An arginine on one helix of the target, a TIGR02301 family protein from unclassified Alphaproteobacteria, meets all three binding loops of the starting nanobody. The structures here are computed rather than measured, so read every effect on binding as a forecast.

Target sequence: MTRFALLCAGALLLAAPAHAQDPEQAPPEPRSAPLHLISELAETLGRAHAIRTVCNGDDDGTWRNYMLNMMSYEAPSGPRRAALTEAFNRGYRSQSRDTPSCNGSSPAIEASIASRGKELADTIARSYMD

Starting nanobody: QVQLQESGGGLVQAGGSLRLSCAASGSDFIPYIMGWYRQAPGKEREFVAAIYEGGRTKYADSVKGRFTISRDNAKNTVYLQMNSLKPEDTAVYYCAVVLDVLPSDRYWGQGTQVTVSS

Modelled complex:
């Protein structure tokens, strides 16, 4: 439950009931999110960070902080953390090349990226419920 | 491993100009941040200027309008054009690089001496 709640902070699944009464019939042990999904989310967060910082300044840590918080329970160390870190950095570099300066389109671009990030987070959260 | 090589330091009279260069080698990526710090005798190292991969720049107040930072991403090289130099600009100038947003580790060059005589 703690990993689930932390991963999905502000996510939709915290409204889901926690009514399990019998430990012997509990779902299988919690698993880490599938690597391909969490890596795509990490890359998406990196892209969002590029837009946020080019428009709001490099001190705006909104998306970087989300990424660090997510990694604290999805990938606290090891090769999984390295893979997510690289995905974030790749997303940042890719978006920075596409959007080298803040302009009138930047808010819509960030909103689109954030919407995709929300879809990925929802998919990951549902995978824990299965 | 990133290696940083500074050049362009030297002795110059007040009001003069110098251009510092720093080449970063050993990185497969364009560095996230390249920049300059300086340390005068008996003082702490202080920030001078930085330039991000996308070209955004930051300057210490003491150098705004006199110093210009730029970078050549094809060569992974950062430049510091220093104009209207003053004796208080005398310091060892250090190149600094941050390779990636995460984990934001900073790498340092060995430094180059800049001396401004009155």
């Amino acid at each position: 439950m703690t990993r689930f709640a932390l991963l999905c902070a502000g996510a939709l699944l915290l409204a889901a009931p926690a009514h399990a009464q019998d430990p012997e019939q509990a779902p299988p042990e919690p698993r880490s999110a599938p690597l391909h999904l969490i890596s795509e989310l990490a890359e998406t967060l990196g892209r969002a960070h590029a837009i946020r910082t080019v428009c709001n300044g490099d001190d705006d840590g909104t998306w970087r902080n989300y990424m660090l918080n997510m990694m604290s329970y999805e990938a606290p160390s090891g090769p999984r953390r390295a893979a997510l870190t690289e995905a974030f950095n790749r997303g940042y570099r890719s978006q920075s090349r596409d959007t080298p300066s803040c302009n009138g389109s930047s808010p819509a671009i960030e909103a689109s990226i954030a919407s995709r990030g929300k879809e990925l987070a929802d998919t990951i959260a549902r995978s824990y419920m299965d | 491993q990133v290696q940083l090589q500074e050049s362009g330091g030297g002795l110059v009279q007040a009001g003069g100009s110098l251009r510092l260069s720093c080449a970063a080698s050993g990185s497969d990526f364009i560095p996230y941040i390249m920049g300059w710090y300086r340390q005068a005798p008996g003082k702490e190292r202080e920030f001078v200027a930085a330039i991000y991969e996308g070209g955004r720049t930051k300057y210490a107040d003491s150098v705004k309008g006199r110093f210009t930072i730029s970078r050549d991403n094809a060569k992974n090289t950062v430049y510091l054009q220093m104009n209207s130099l003053k004796p208080e600009d005398t310091a060892v100038y250090y190149c600094a690089v941050v390779l990636d947003v995460l984990p934001s580790d900073r790498y340092w060059g060995q430094g180059t001496q800049v001396t401004v005589s009155s």

That arginine is target R93. The site also includes a largely nonpolar helical surface around target L68, F88 and Y92, and an acidic loop carrying target D58 and D59. Numbering is sequential along each chain, with no antibody scheme, and residues not marked as the target's belong to the binder. Each trial modifies the reference, meaning the best design so far, and is compared with it.

## Trial 1: positions 52 and 100

Changing Y to R at position 52 (CDR2) and D to I at position 100 (CDR3) is predicted to be strongly deleterious. In the reference, Y52 rests against target D58, while D100 touches target N89 and forms a salt bridge with target R93, which isoleucine cannot do. The variant has no reliable placement, and the two effects cannot be separated.

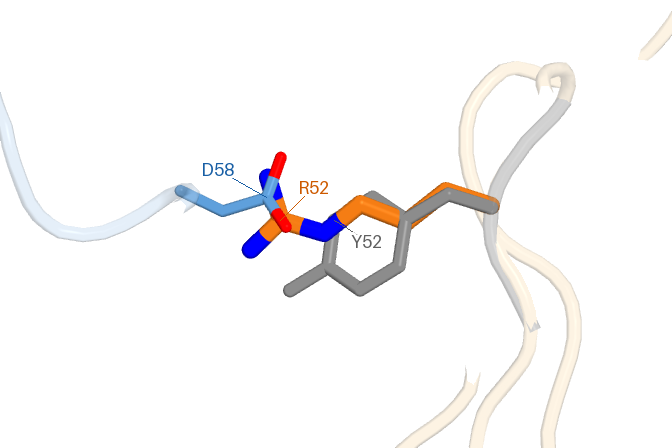
Y to R at position 52 near target D58, overlaid on the reference pose, with the old side chain gray, the new one orange and target residues blue. Here and below, any dashes link polar atoms that lie close in one sampled model; the text goes by what most predictions agree on, which may be fewer bonds.

## Trial 2: positions 30 and 53

Together, I to L at position 30 (CDR1) and E to W at position 53 (CDR2) are predicted to be neutral. L30 keeps the hydrogen bond to target R93, which uses the binder's backbone. W53 trades a salt bridge with that arginine for contact with target S96 and R97, perhaps an even exchange. Neither edit is kept.

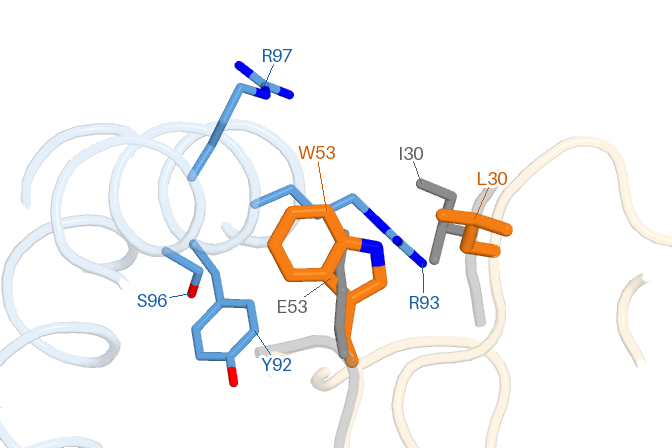
E to W at position 53 and I to L at position 30, with target Y92, R93, S96 and R97.

## Trial 3: position 102

The edit L to S at position 102 (CDR3) is predicted to destabilize the complex severely. L102 lies against target R64, L68 and F88, and its backbone hydrogen-bonds to target N89. Small, polar serine yields no dependable pose, suggesting that the leucine is a hydrophobic anchor.

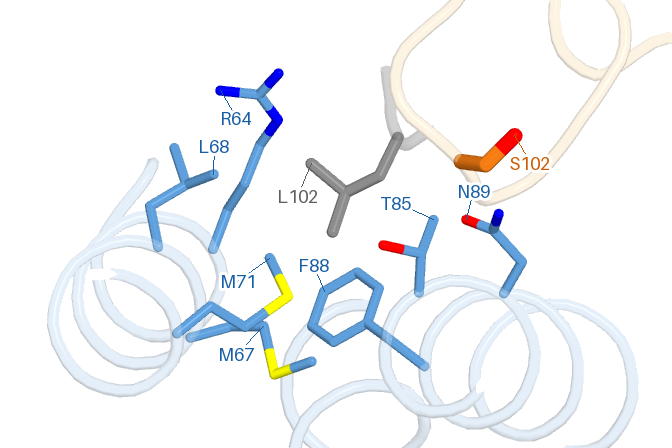
L to S at position 102, overlaid on the reference pose near target R64, L68 and F88.

## Trial 4: position 32

With Y to K at position 32 (CDR1), the design underperforms in silico. Lysine preserves the tyrosine's contact with target Y92, and V101 gains one with target H49. The contacts do not explain the decline, though a positive charge near target R93 may be unfavorable.

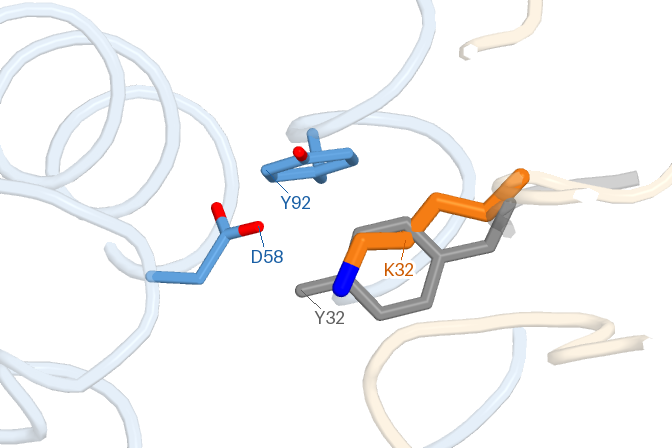
Y to K at position 32, with target D58 and Y92.

## Trial 5: positions 30 and 100

Combining I to S at position 30 with D to I at position 100 is expected to hurt badly. No convincing pose emerges, so the fate of the I30 backbone bond to target R93 is unknown. The D100 salt bridge is necessarily gone. Isoleucine at 100, shared with trial 1, is suspect but is not tested alone.

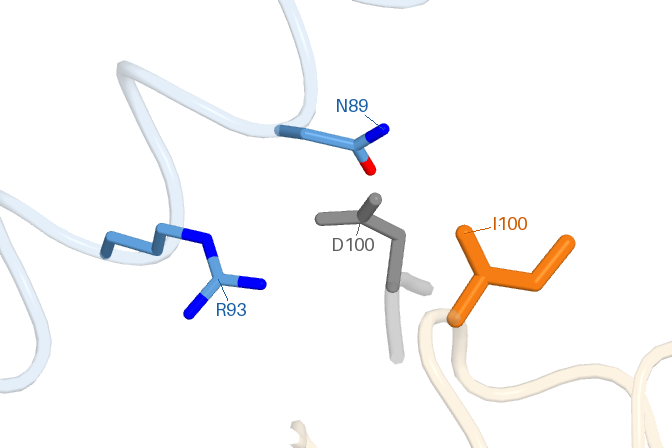
D to I at position 100, overlaid on the reference pose beside target N89 and R93.

## Trial 6: positions 53 and 102

A variant with E to Y at position 53 and L to S at position 102 underperforms by a wide margin in silico. It gives up both the E53 charge facing target R93 and the leucine anchor, and cannot be placed with confidence. Serine alone does comparable damage in trial 3, so little is learned about Y53.

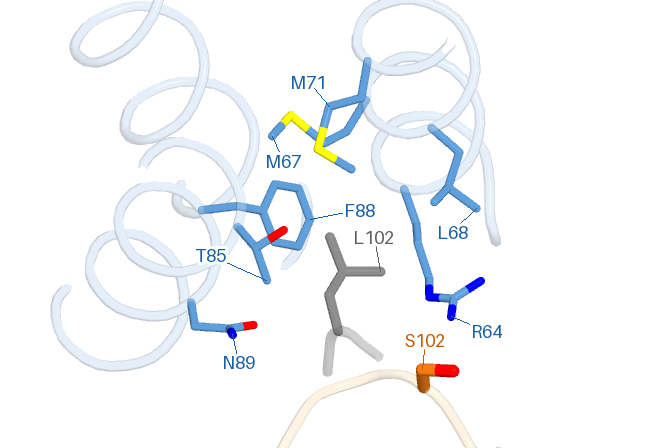
L to S at position 102, overlaid on the reference pose near target L68, F88 and N89.

## Trial 7: position 102

Replacing L with H at position 102 is predicted to be highly deleterious. The binding pose again becomes uncertain. Histidine has bulk but is polar, so size alone apparently cannot replace leucine against target L68 and F88.

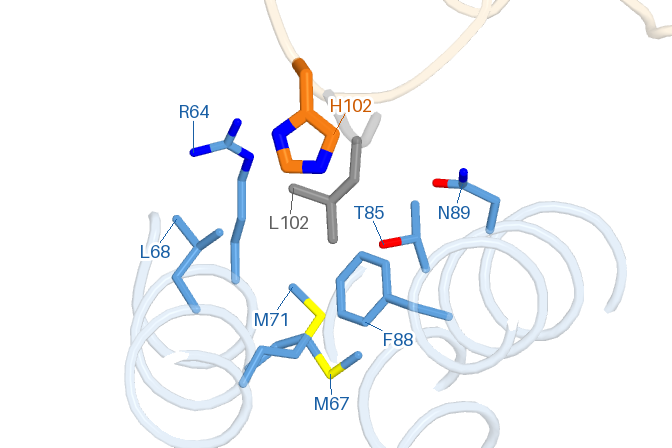
L to H at position 102, overlaid on the reference pose near target R64, L68 and F88.

## Trial 8: position 54

The edit G to N at position 54 (CDR2) is expected to make little difference. Neither residue makes a lasting contact with the target, which probably explains the tolerance. Glycine stays.

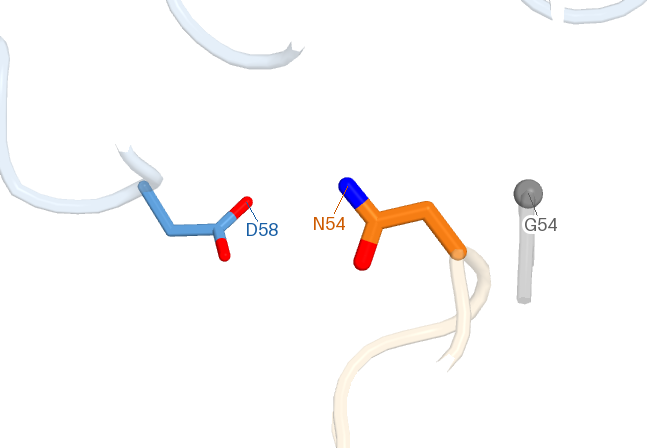
G to N at position 54, with target D58.

## Trial 9: positions 29 and 100

Pairing F to G at position 29 (CDR1) with D to P at position 100 is predicted to destabilize the complex. Target R93 loses both the F29 ring contact and the D100 salt bridge, and proline only grazes target N89. Either edit may also disturb its loop, since glycine adds flexibility and proline restricts it.

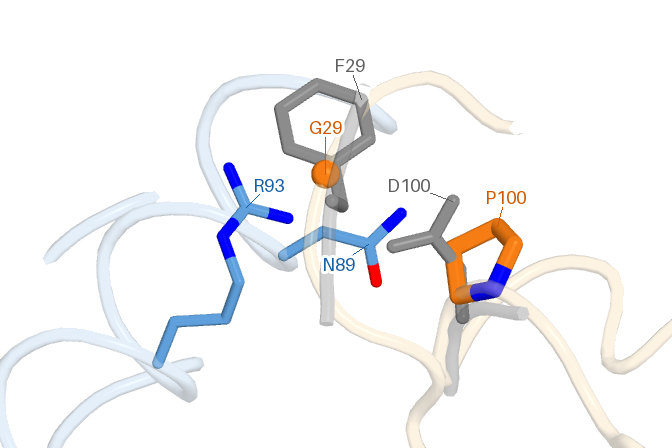
D to P at position 100 and F to G at position 29, with target N89 and R93.

## Trial 10: position 102

Changing L to F at position 102 is predicted to be neutral. The ring retains the leucine's contacts and extends to target M67, M71 and T85, while S104 loses its hydrogen bond to target R64. This surface appears to accept a larger hydrophobe without rewarding it, and leucine remains.

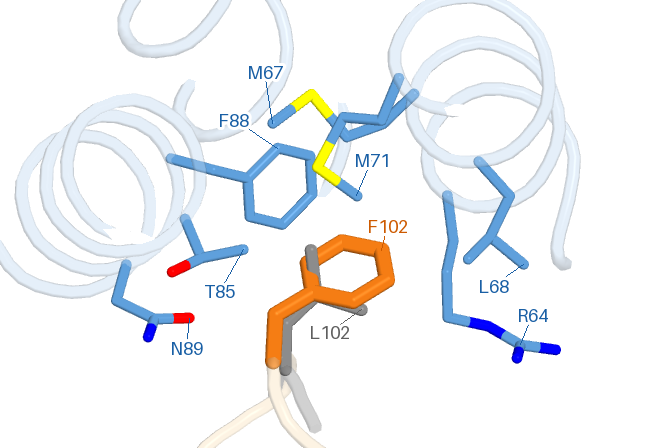
L to F at position 102, with target R64, M67, L68, M71, T85 and F88.

## Trial 11: position 32

With Y to D at position 32, the design outperforms the reference in silico. Aspartate still touches target Y92 and adds a salt bridge with target R93, while E53 gains one with target R97. V101 loses contact with target F88, and S104 its hydrogen bond to target R64. Given the lysine result, charge complementarity is the likely benefit. D32 is carried forward.

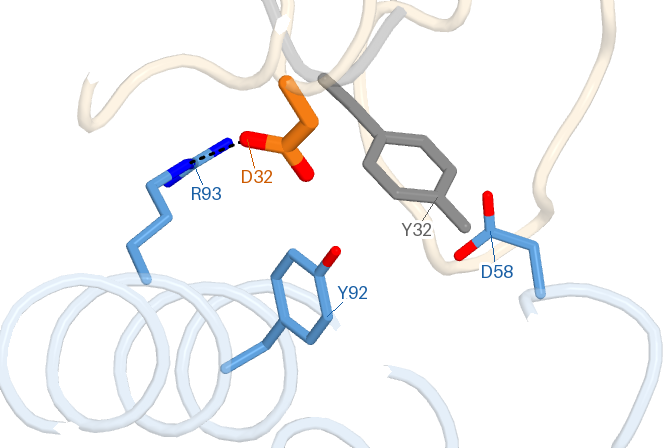
Y to D at position 32, with target D58, Y92 and R93.

## Trial 12: positions 58 and 100

The edits K to R at position 58 (CDR2) and D to E at position 100 are together expected to help. Binder K58 only brushes target G57 and D58 in the reference, whereas arginine forms a salt bridge with that aspartate. The longer E100 keeps the bridge to target R93 and adds a hydrogen bond to target N89, and V101 reaches target H49. Credit cannot be divided, and both edits enter the reference.

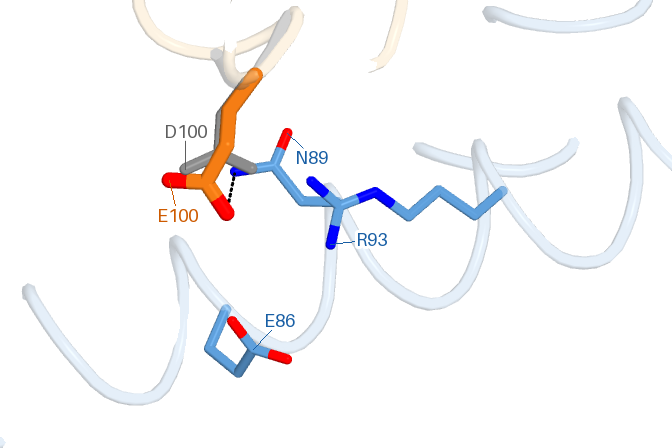
D to E at position 100, with target E86, N89 and R93.

## Trial 13: position 100

Changing E to N at position 100 is predicted to be deleterious. The shorter, uncharged asparagine still touches target N89 but no longer hydrogen-bonds to it, and the salt bridge with target R93 becomes a hydrogen bond. Lost reach, lost charge or both could be responsible.

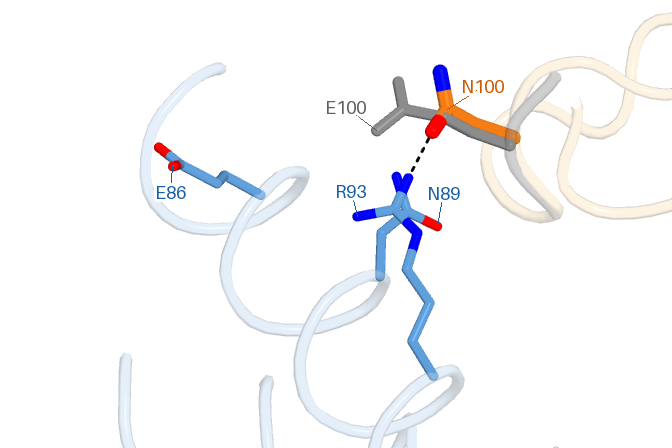
E to N at position 100, with target E86, N89 and R93.

## Trial 14: positions 29 and 100

Combining F to L at position 29 with E to Q at position 100 is predicted to stabilize the complex. Neither F29 nor L29 holds a steady target contact in this background. Q100 stays against target N89 but gives up the glutamate's hydrogen bond and salt bridge. Target R93, still paired with D32, gains contacts from the I30 backbone and E53. The cause is unresolved, but a charge at 100 appears dispensable here. Both edits are kept.

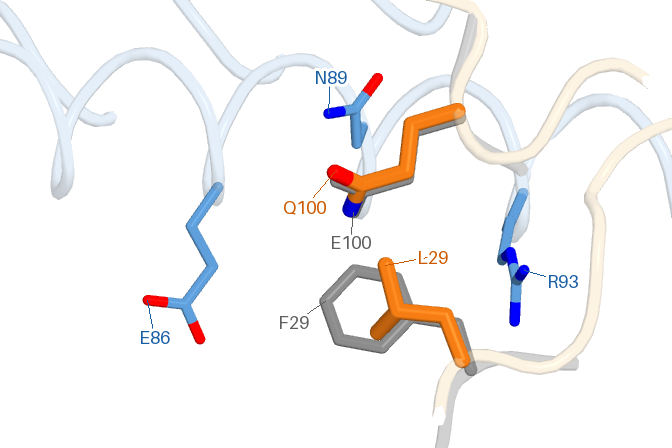
E to Q at position 100 and F to L at position 29, with target E86, N89 and R93.

## Trial 15: positions 33 and 101

Introducing I to Y at position 33 (CDR1) and V to I at position 101 (CDR3) is expected to hurt greatly. Y33 largely loses the isoleucine's contact with target D58. I101 keeps target Y92 but exchanges target H49 for F88, while D32 leaves target Y92 and S104 leaves target R64. One or both larger side chains may crowd a close fit.

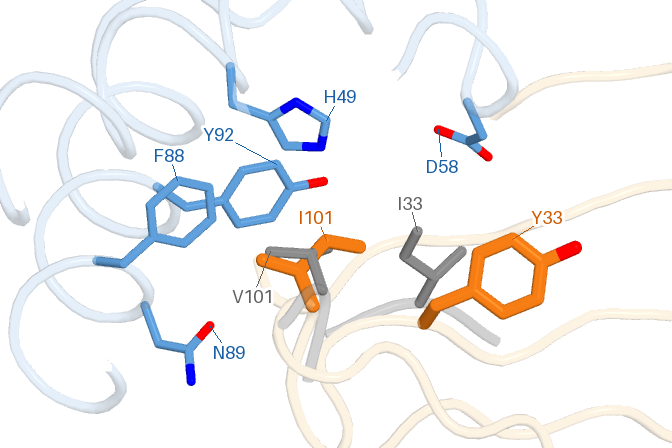
V to I at position 101 and I to Y at position 33, with target H49, D58, F88 and Y92.

## Trial 16: positions 58 and 104

The variant with R to H at position 58 and S to T at position 104 (CDR3) underperforms in silico. Histidine, shorter and mostly uncharged, loses the salt bridge with target D58, and threonine scarcely meets target R64, where serine sits closely. Either loss could account for the result.

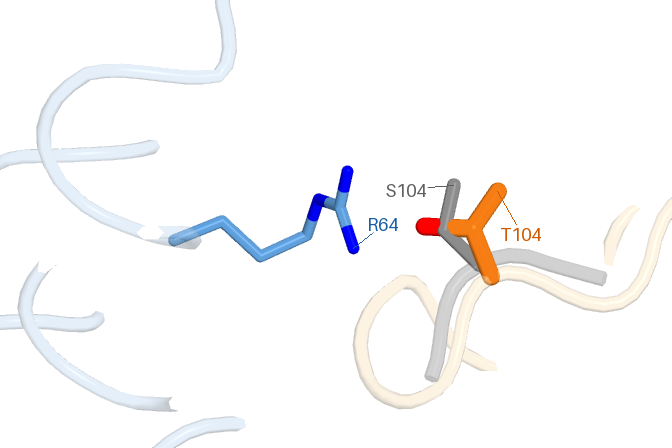
S to T at position 104, with target R64.

## Trial 17: positions 52 and 102

Together, Y to S at position 52 and L to F at position 102 are predicted to be deleterious. Serine gives up the tyrosine's hydrogen bond and packing with target D58, while F102 again reaches target M67 and M71. Binder R56 and R58 find new contacts, but E53 leaves target R93 and Q100 leaves target N89. Phenylalanine alone is neutral in an earlier background, making serine the likelier cause.

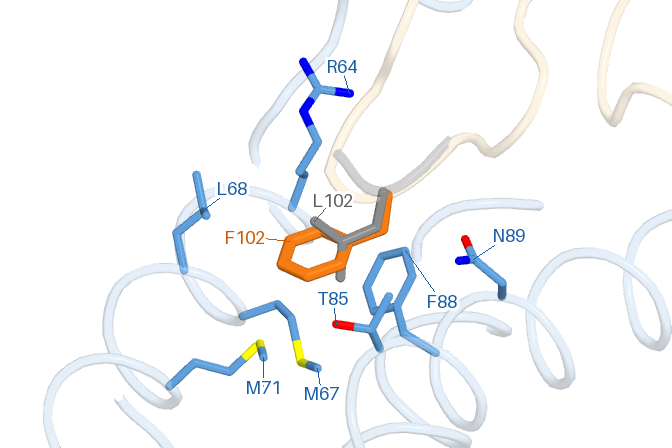
L to F at position 102, with target R64, M67, L68, M71 and F88.

## Trial 18: positions 52 and 106

Changing Y to P at position 52 and R to Y at position 106 (CDR3) is predicted to destabilize the complex markedly. Position 106 has only glancing contact with the target's acidic loop before and after. Proline abandons target D58, I30 and E53 lose target R93, and E53 also loses its bridge to target R97. A distorted CDR2 is plausible, though removing a positive charge near the acidic loop may contribute.

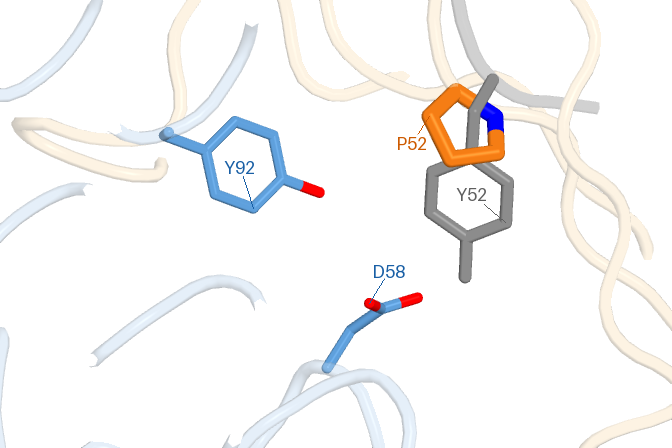
Y to P at position 52, with target D58 and Y92.

## What the predictions favor

The best design is that of trial 14, carrying L29, D32, R58 and Q100. It far outperforms the start in silico, with a confidently modeled interface.

Final nanobody: QVQLQESGGGLVQAGGSLRLSCAASGSDLIPDIMGWYRQAPGKEREFVAAIYEGGRTRYADSVKGRFTISRDNAKNTVYLQMNSLKPEDTAVYYCAVVLQVLPSDRYWGQGTQVTVSS

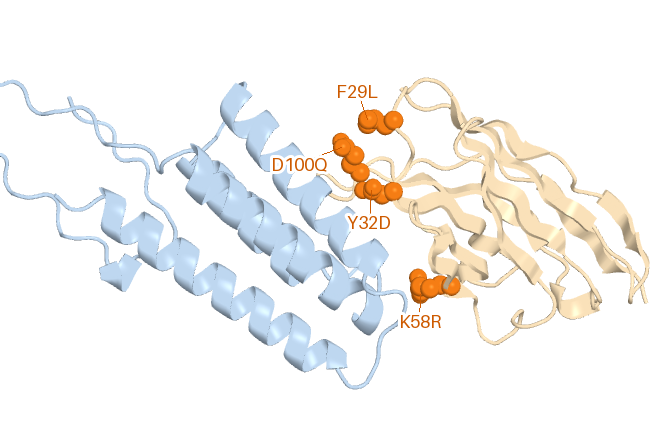
The final complex, with the target pale blue, the binder pale orange and side chains that differ from the start as orange spheres.

The predictions favor a hydrophobic anchor at binder position 102, leucine or phenylalanine, against target R64, L68, T85 and F88. Beside it, V101 meets target H49 and Y92, and the small S104 meets target R64. At position 100, glutamate or glutamine suits target N89, although each is adopted alongside another edit.

Elsewhere they favor complementary charge. Acidic side chains at 32 and, less critically, 53 face target R93 and R97, supported by the I30 backbone. Target D58 is served by an arginine at 58, the ring and hydroxyl of Y52, and contact from I33.

The clearest edits to avoid are serine or histidine at 102, lysine at 32 and asparagine in place of glutamate at 100. Replacing Y52, placing isoleucine or proline at 100, and enlarging 33 and 101 are also disfavored, though only on evidence from paired edits.